# Shaping a minibinder interface on a putative restriction endonuclease domain

The starting design was a 69-residue minibinder modelled against a putative restriction endonuclease domain-containing protein from the Terrabacteria group. All structures and mutational effects were computed, not measured by experiment.

Target: MSWGDRRPDISRSGDRRDRIRHPGDRRDRSMATQTAQQQLYSVEEYLELETRASERHEYSNGAIIPMAGGSPRHNRIKVNLIVALGVALQDTPYQVFDSDQRLWIRETRTFTYADVVVVREPIITADHDTTAITNPKLIVEVLSDSTGNDDRSQKFVTYRSLPSVQDYLLIEQNSVQVEQYMKQGDRHGLLAIHGDRHATIPLASIPVEMAIADLYHRL

Starting design: MAKFDREGGKLLIAELKITDDKEDLRESLEFVKEVYEEVKRRFEESGEEFFRNILRVLERMRRILRRLI

Predicted structure:
């Protein structure tokens, strides 16, 4: 009997105890350079490994990258946002997804899991992975203490390459700050940096004005 | 094209051209450098953490633009 999911190309194995094998040894930061970690994986290899993995991994053009967990504060901001969006978008064609939802970005050959994603119906999945969404309108990341500058720069480039993305938000966990990248037409975008707890953020991607205080509720 | 909220709110808005066109990217890089110097001046005058955080965002944006050029 199938997993109750009628997708013909995907079935769960039902066993999550297998661990994804990480290429190379990460015991030494100097060994994490290009010369120290040489093994690359195909998309098909990543998907097979990720299906059996007990923890999430990102994929970037052959590299498999483990994901760190979030702090309690990071997770509370994420929950506050999901609640606010779920209420605001009720009975609309916009659907809210949490960080277990995989995205596929063809332009950078990337599989990733953003903290919060909003998609306008219909949801379009990848040809080679029907569990990965390809058409998000809004992507939100809640910044962690472990997020490096190179990772933030790469994520900006990756998410901007998606034609569907109209807003990309970066939310600071340790201060009231929301960084917003908003597409305007073909050639322009706005960078807005919001630091006022009492302000709202107008979004171009979805029919919501987001209250900054709601993100940081009881924090 | 950069605006700061003069009525007491903490807000920066900057219009950027981040495209496949190298000339657009160079224009945006020069603009980000100009905004950086203005924000640095405001931070030096006020000491407010908001401006320090903007400087970090602008440093990241300069790095992105240089890589794309």
């Amino acid at each position: 009997m199938s997993w109750g999911d009628r997708r013909p190309d995907i079935s769960r194995s039902g066993d999550r105890r297998d661990r994804i094998r990480h290429p190379g040894d990460r015991r030494d930061r100097s060994m994490a350079t290009q010369t120290a970690q040489q093994q690359l994986y195909s998309v098909e290899e990543y998907l097979e490994l990720e299906t059996r993995a007990s923890e999430r991994h990102e994929y970037s053009n052959g590299a498999i990258i483990p994901m760190a967990g979030g702090s309690p504060r990071h997770n509370r901001i994420k929950v506050n946002l999901i609640v606010a969006l779920g209420v605001a978008l009720q009975d609309t064609p916009y659907q809210v997804f949490d960080s277990d939802q995989r995205l596929w970005i063809r332009e950078t050959r990337t599989f990733t899991y953003a903290d919060v994603v909003v998609v306008r119906e219909p949801i379009i999945t990848a040809d080679h992975d029907t569990t990965a969404i390809t058409n998000p309108k809004l992507i939100v990341e809640v910044l962690s203490d472990s997020t490096g500058n190179d990772d933030r720069s790469q994520k900006f480039v990756t998410y901007r390459s998606l034609p569907s993305v109209q807003d990309y938000l970066l939310i600071e966990q340790n201060s009231v700050q929301v960084e917003q990248y908003m597409k305007q037409g073909d050639r322009h975008g706005l960078l807005a940096i919001h630091g006022d707890r009492h302000a709202t953020i107008p979004l171009a991607s979805i029919p919501v004005e987001m209250a900054i205080a709601d993100l940081y509720h009881r924090l | 094209m950069a605006k700061f909220d003069r009525e007491g709110g903490k807000l920066l808005i900057a219009e950027l051209k981040i495209t496949d066109d190298k000339e657009d990217l160079r224009e945006s890089l020069e603009f980000v450098k100009e905004v950086y110097e203005e924000v640095k001046r405001r931070f030096e005058e006020s000491g407010e953490e908001f401006f320090r955080n903007i400087l970090r965002v602008l440093e990241r944006m300069r790095r992105i633009l240089r890589r794309l050029i």

The binder's first strand paired with a target strand, its L12, A14 and L16 forming backbone hydrogen bonds to target I193, L191 and G189. The following loop reached target R160 and R187. The binder's second helix lay across target I193, L191, Y181 and F156 and met polar neighbours such as Q177 and E179.

## Step 1: V57→R/L58→I/R60→L

Binder V57 rested against target E179, L191 and I193, L58 grazed L191, and R60 formed a salt bridge with E179 beside R152 and S153. The variant ranked far lower, and the start remained the current lead. Binder R57 paired with target E172 and E179 but left L191 and I193, suggesting that salt bridges were a poor exchange for nonpolar packing here.

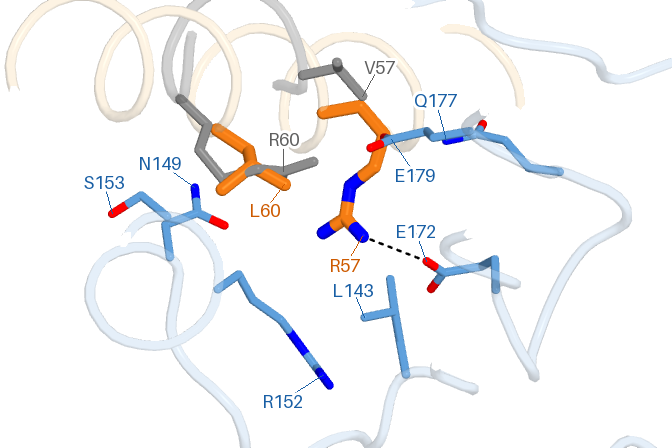
V57→R/R60→L, with old side chains gray, new ones orange, and target residues, including R152, E172 and E179, blue. Dashes in these pictures mark polar contacts in a single prediction; the text counts only contacts that most of the models share.

## Step 2: L11→I/A14→W/D21→F

Binder L11 touched target H194, A14 bonded to the L191 backbone, and D21 formed a salt bridge with R187. Predicted binding was much weaker, so the mutations were dropped. The binder shifted: I11 now paired with target L191 and W14 with G189, while F21 met T108 and V157. The bulky tryptophan may have pushed the strand out of register.

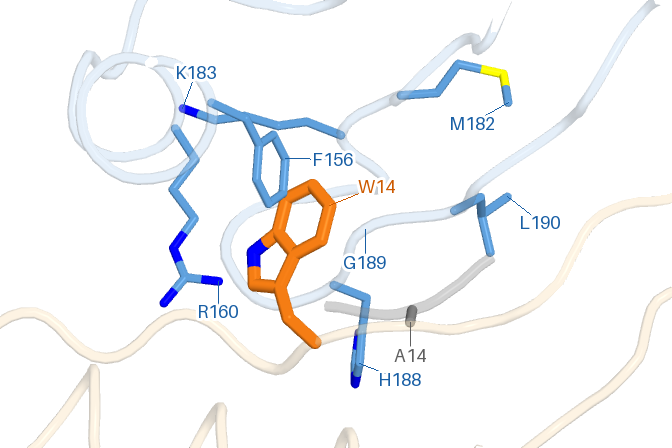
A14→W near target F156, R160 and G189, with the old binder laid onto the new pose.

## Step 3: E15→H

Binder E15 lay against target H188 and L190. Histidine was predicted to be neutral and was not retained. It kept only the L190 contact, implying that the negative charge contributed little.

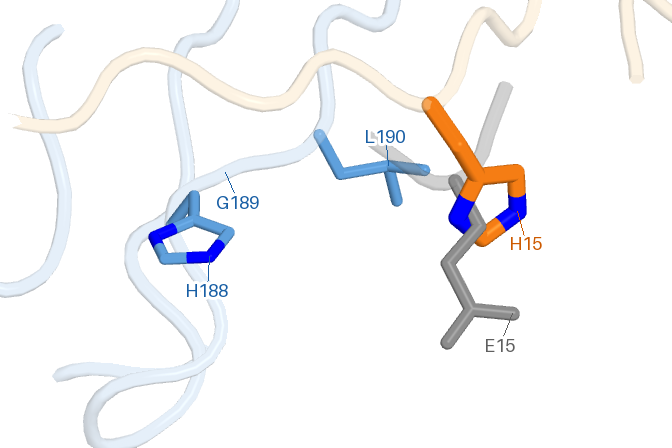
E15→H beside target H188, G189 and L190.

## Step 4: L16→R/R60→A/M61→F

Binder L16 bonded to the backbone of target G189, R60 paired with E179, and M61 touched F156 and Y181. This combination ranked far below the current lead and was discarded. The binder could not be placed reliably, so no contacts explained the loss.

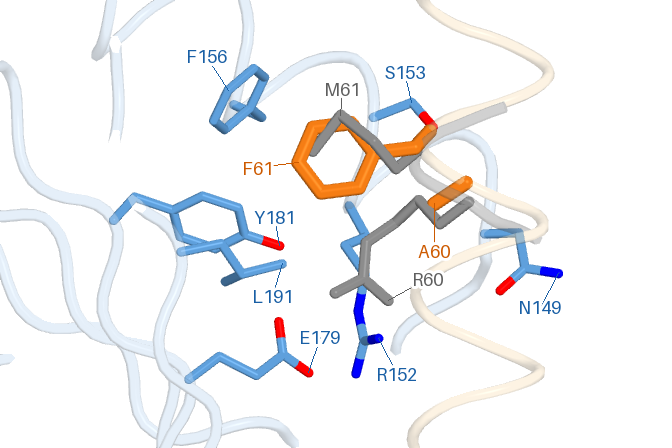
R60→A/M61→F with target F156, E179 and Y181.

## Step 5: A14→L

Binder A14 engaged target L191 through its backbone alone. Leucine was predicted to be beneficial, and the variant became the current lead. The hydrogen bond persisted, while binder K10, I13 and L16 gained contacts with target D196, A192 and L191, although the helix lost some packing. The larger side chain, better suited to a strand, may have settled its neighbours against the target.

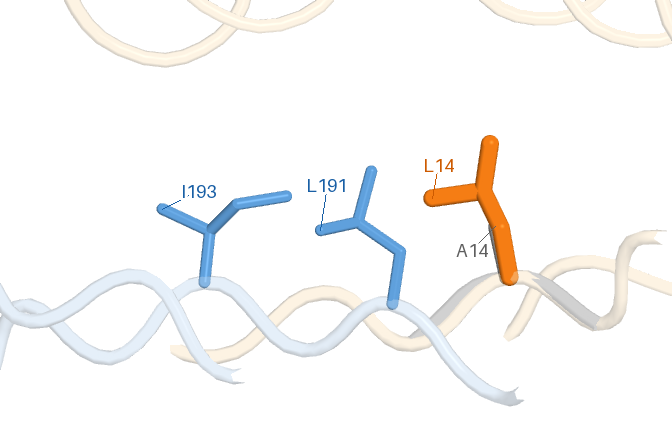
A14→L near target L191 and I193.

## Step 6: L14→M/N53→R/I54→A

Binder L14 paired with target L191, N53 hydrogen-bonded to Q177, and I54 touched I193. Predicted binding was stronger, and all three mutations were carried forward. Binder M14 added packing against target L191, and R53 kept the Q177 bond while reaching S175; A54 scarcely met I193. Binder V57 and M61 also regained target L191 and Y181. The helix probably fitted better, though no single mutation could be credited.

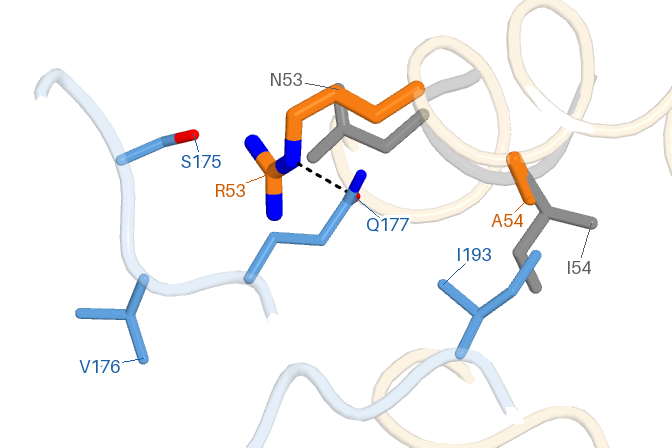
N53→R/I54→A among target S175, Q177 and I193.

## Step 7: M14→L/R53→K/V57→I

Binder M14 contacted target L191, R53 met S175 and Q177, and V57 covered E179, L191 and I193. The ranking hardly moved, and the current lead stood. Binder L14 kept the backbone bond, K53 hydrogen-bonded to target S175, and I57 retained valine's partners. These conservative exchanges apparently preserved the chemistry that mattered.

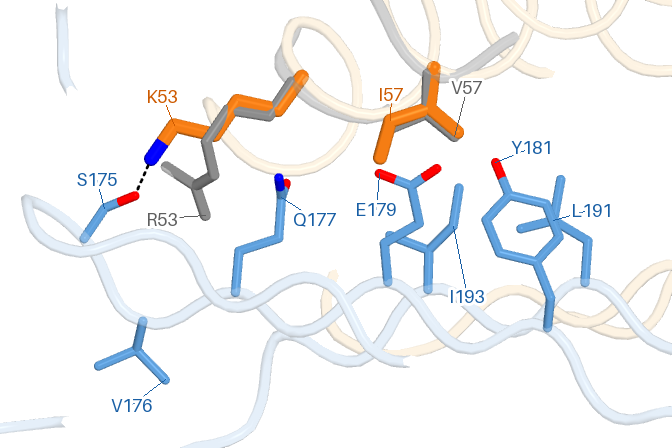
R53→K/V57→I with target S175, Q177, L191 and I193.

## Step 8: L12→I/R53→F/R60→Q

Binder L12 paired with target I193, R53 bonded to Q177, and R60 lay near both acidic E179 and basic R152. The set was predicted to be neutral and was not adopted. Binder I12 kept the strand pairing, F53 spread over target E172, Q177, V178 and I193, and Q60 hydrogen-bonded to N149 and S153. New contacts and relief from R152 repulsion may have offset the lost salt bridge.

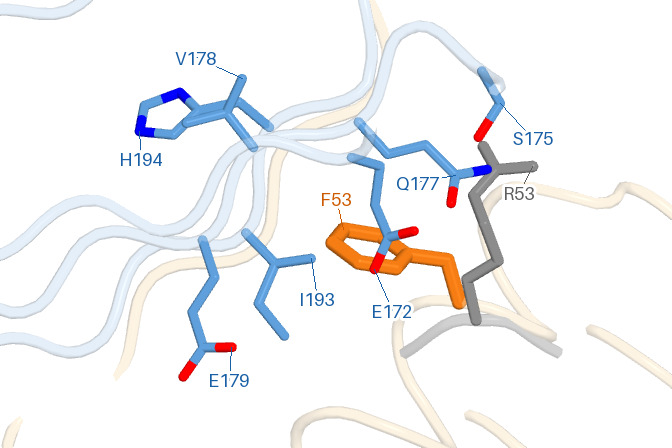
R53→F against target E172, Q177, V178 and I193.

## Step 9: I64→V

Binder I64 sat against target S153 and F156. Predicted binding was essentially unchanged, and isoleucine stayed. Valine reached the same residues, so the extra methylene seemed dispensable.

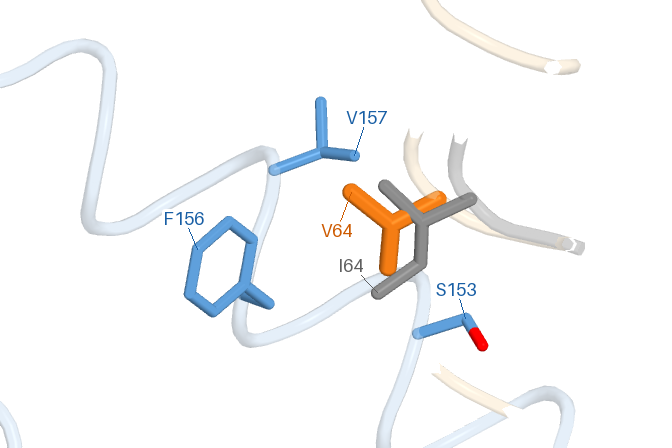
I64→V beside target S153, F156 and V157.

## Step 10: R67→Q

Binder R67 only brushed target S153 and Q154. The variant ranked level with the current lead, which was kept. Glutamine made no lasting contact, consistent with a peripheral position that contributed little at this stage.

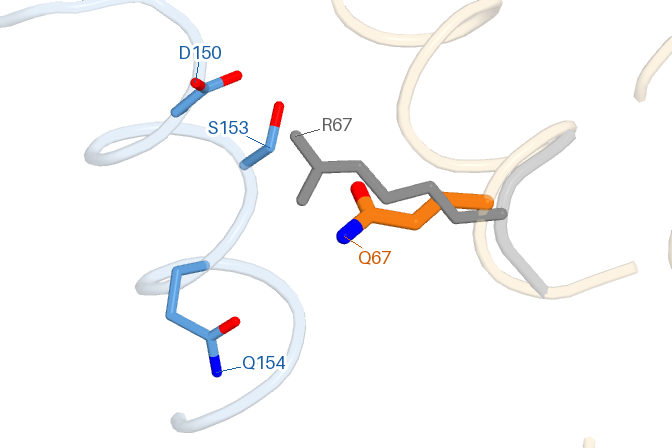
R67→Q near target D150, S153 and Q154.

## Step 11: E15→R/T19→S/M61→W

Binder E15 had lain along target H188 and L190, T19 against R187, and M61 against F156 and Y181. The variant ranked higher and became the current lead. Binder W61 kept methionine's partners, added target L191 and hydrogen-bonded to E179. Binder R15 bonded to target Q184, S19 stayed against R187, and I18 gained a backbone bond to R187. An indole plausibly suited this nonpolar patch with an acidic rim, but its contribution was not isolated.

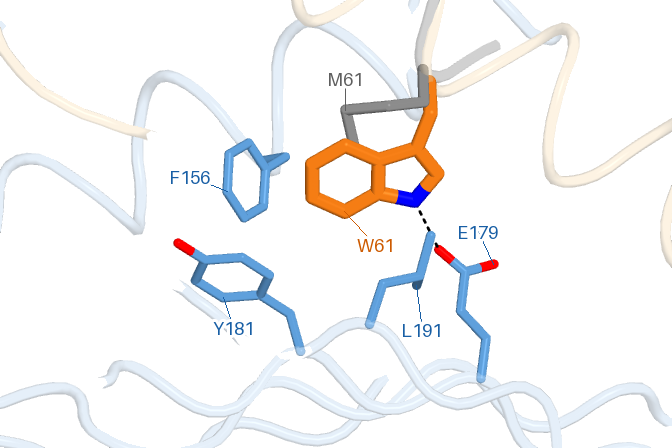
M61→W among target F156, E179, Y181 and L191.

## Step 12: S19→A/F50→L/L68→I

Binder S19 touched target R187, F50 covered I193 and G195, and L68 met V157. Together the mutations were predicted to be strongly deleterious, and none was kept. Binder A19 and I68 held their partners, but L50 lost steady contact. The strand also slipped, with binder L11 now bonding to target I193. The phenyl ring had probably helped hold the pose.

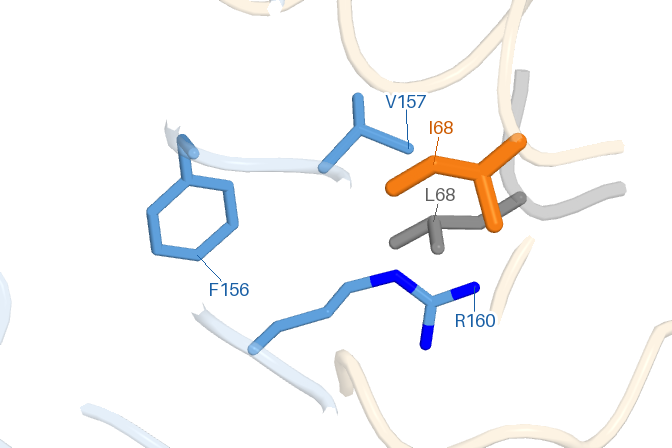
L68→I near target F156, V157 and R160.

## Step 13: S19→K/R53→Y/W61→N

Binder S19 adjoined target R187, R53 met S175 and Q177, and W61 engaged F156, E179, Y181 and L191. Weaker predicted binding left the current lead in place. Binder K19 still touched target R187, and Y53 lay against E172, Q177 and I193, but N61 retained only L191. Since an aromatic residue at binder position 53 was tolerated in step 8, losing the indole was the likelier cause.

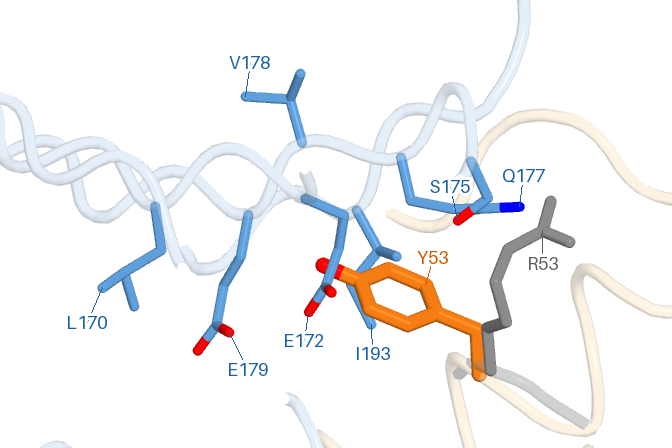
R53→Y with target E172, Q177 and I193.

## Step 14: L16→P

Binder L16 bonded to the backbone of target G189 and leaned on L191. The proline variant ranked lower and was set aside. Both interactions survived, although binder R15 lost target H188 and binder R60 lost target S153. Proline, with its constrained backbone and no amide hydrogen, probably strained the strand pairing.

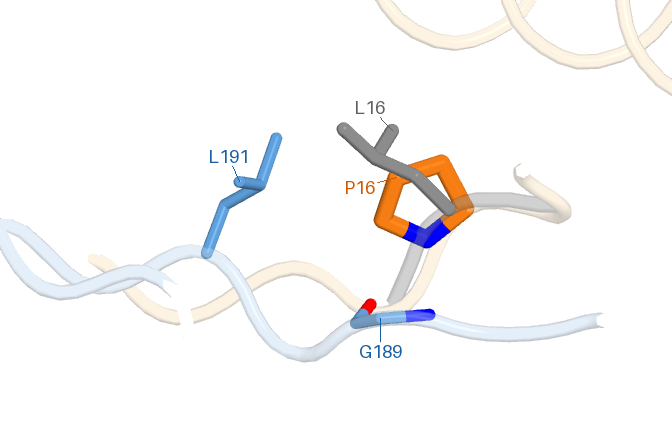
L16→P beside target G189 and L191.

## Step 15: L12→Q/S19→H/L68→M

Binder L12 held target I193 through a backbone bond and packing, S19 touched R187, and L68 met V157. Predicted binding was far weaker, and the mutations were rejected. Binder H19 hydrogen-bonded to target R187 and M68 kept V157, but Q12 lost I193 altogether. A polar side chain at this nonpolar site likely loosened that end of the strand.

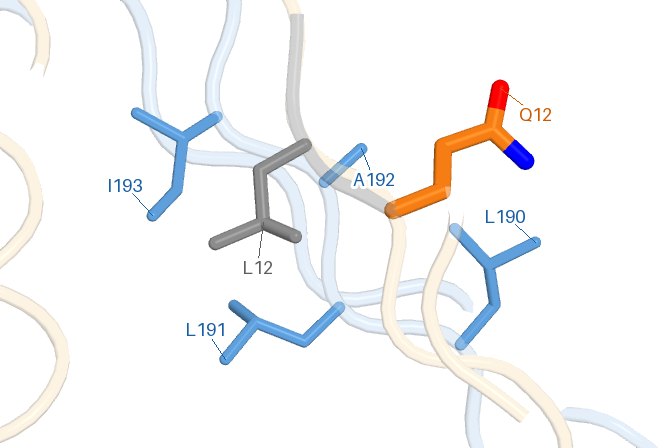
L12→Q near target L191, A192 and I193.

## The final design

The design from step 11 was the best overall and ranked far above the start. It carried A14→M/E15→R/T19→S/N53→R/I54→A/M61→W, and its interface was predicted with confidence.

Final design: MAKFDREGGKLLIMRLKISDDKEDLRESLEFVKEVYEEVKRRFEESGEEFFRRALRVLERWRRILRRLI

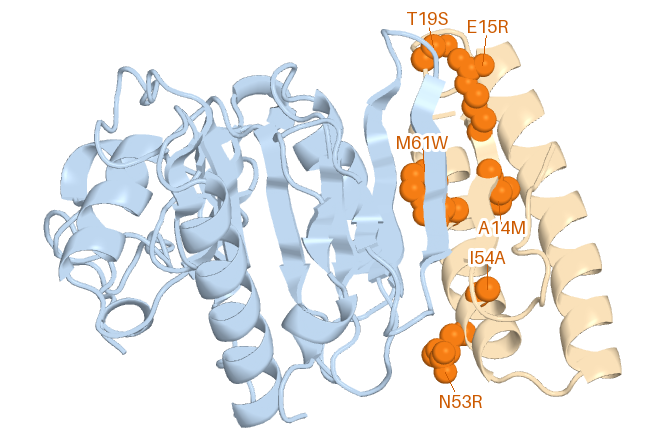
The final complex, with the target pale blue, the binder pale orange and side chains that differ from the start as orange spheres.

## What this target wanted from a binder

The predictions favored a binder strand paired in register with target G189 to G195, with nonpolar side chains at alternating positions: leucine or isoleucine at 12, methionine or leucine at 14, and leucine at 16. On the binder helix they favored F50 over target I193, valine or isoleucine at 57, and W61 against target F156, Y181 and L191 with a hydrogen bond to E179. Most of these preferences were inferred from combined mutations.

The margins were more permissive. Binder R15 and R53 supplied hydrogen bonds to target Q184 and Q177, yet positions 15, 53, 60, 64 and 67 all accepted alternatives in neutral variants. The predictions disfavored proline at binder position 16, along with combinations that put tryptophan at 14, removed the ring at 50, or placed polar or charged side chains at 12, 16, 57 or 61.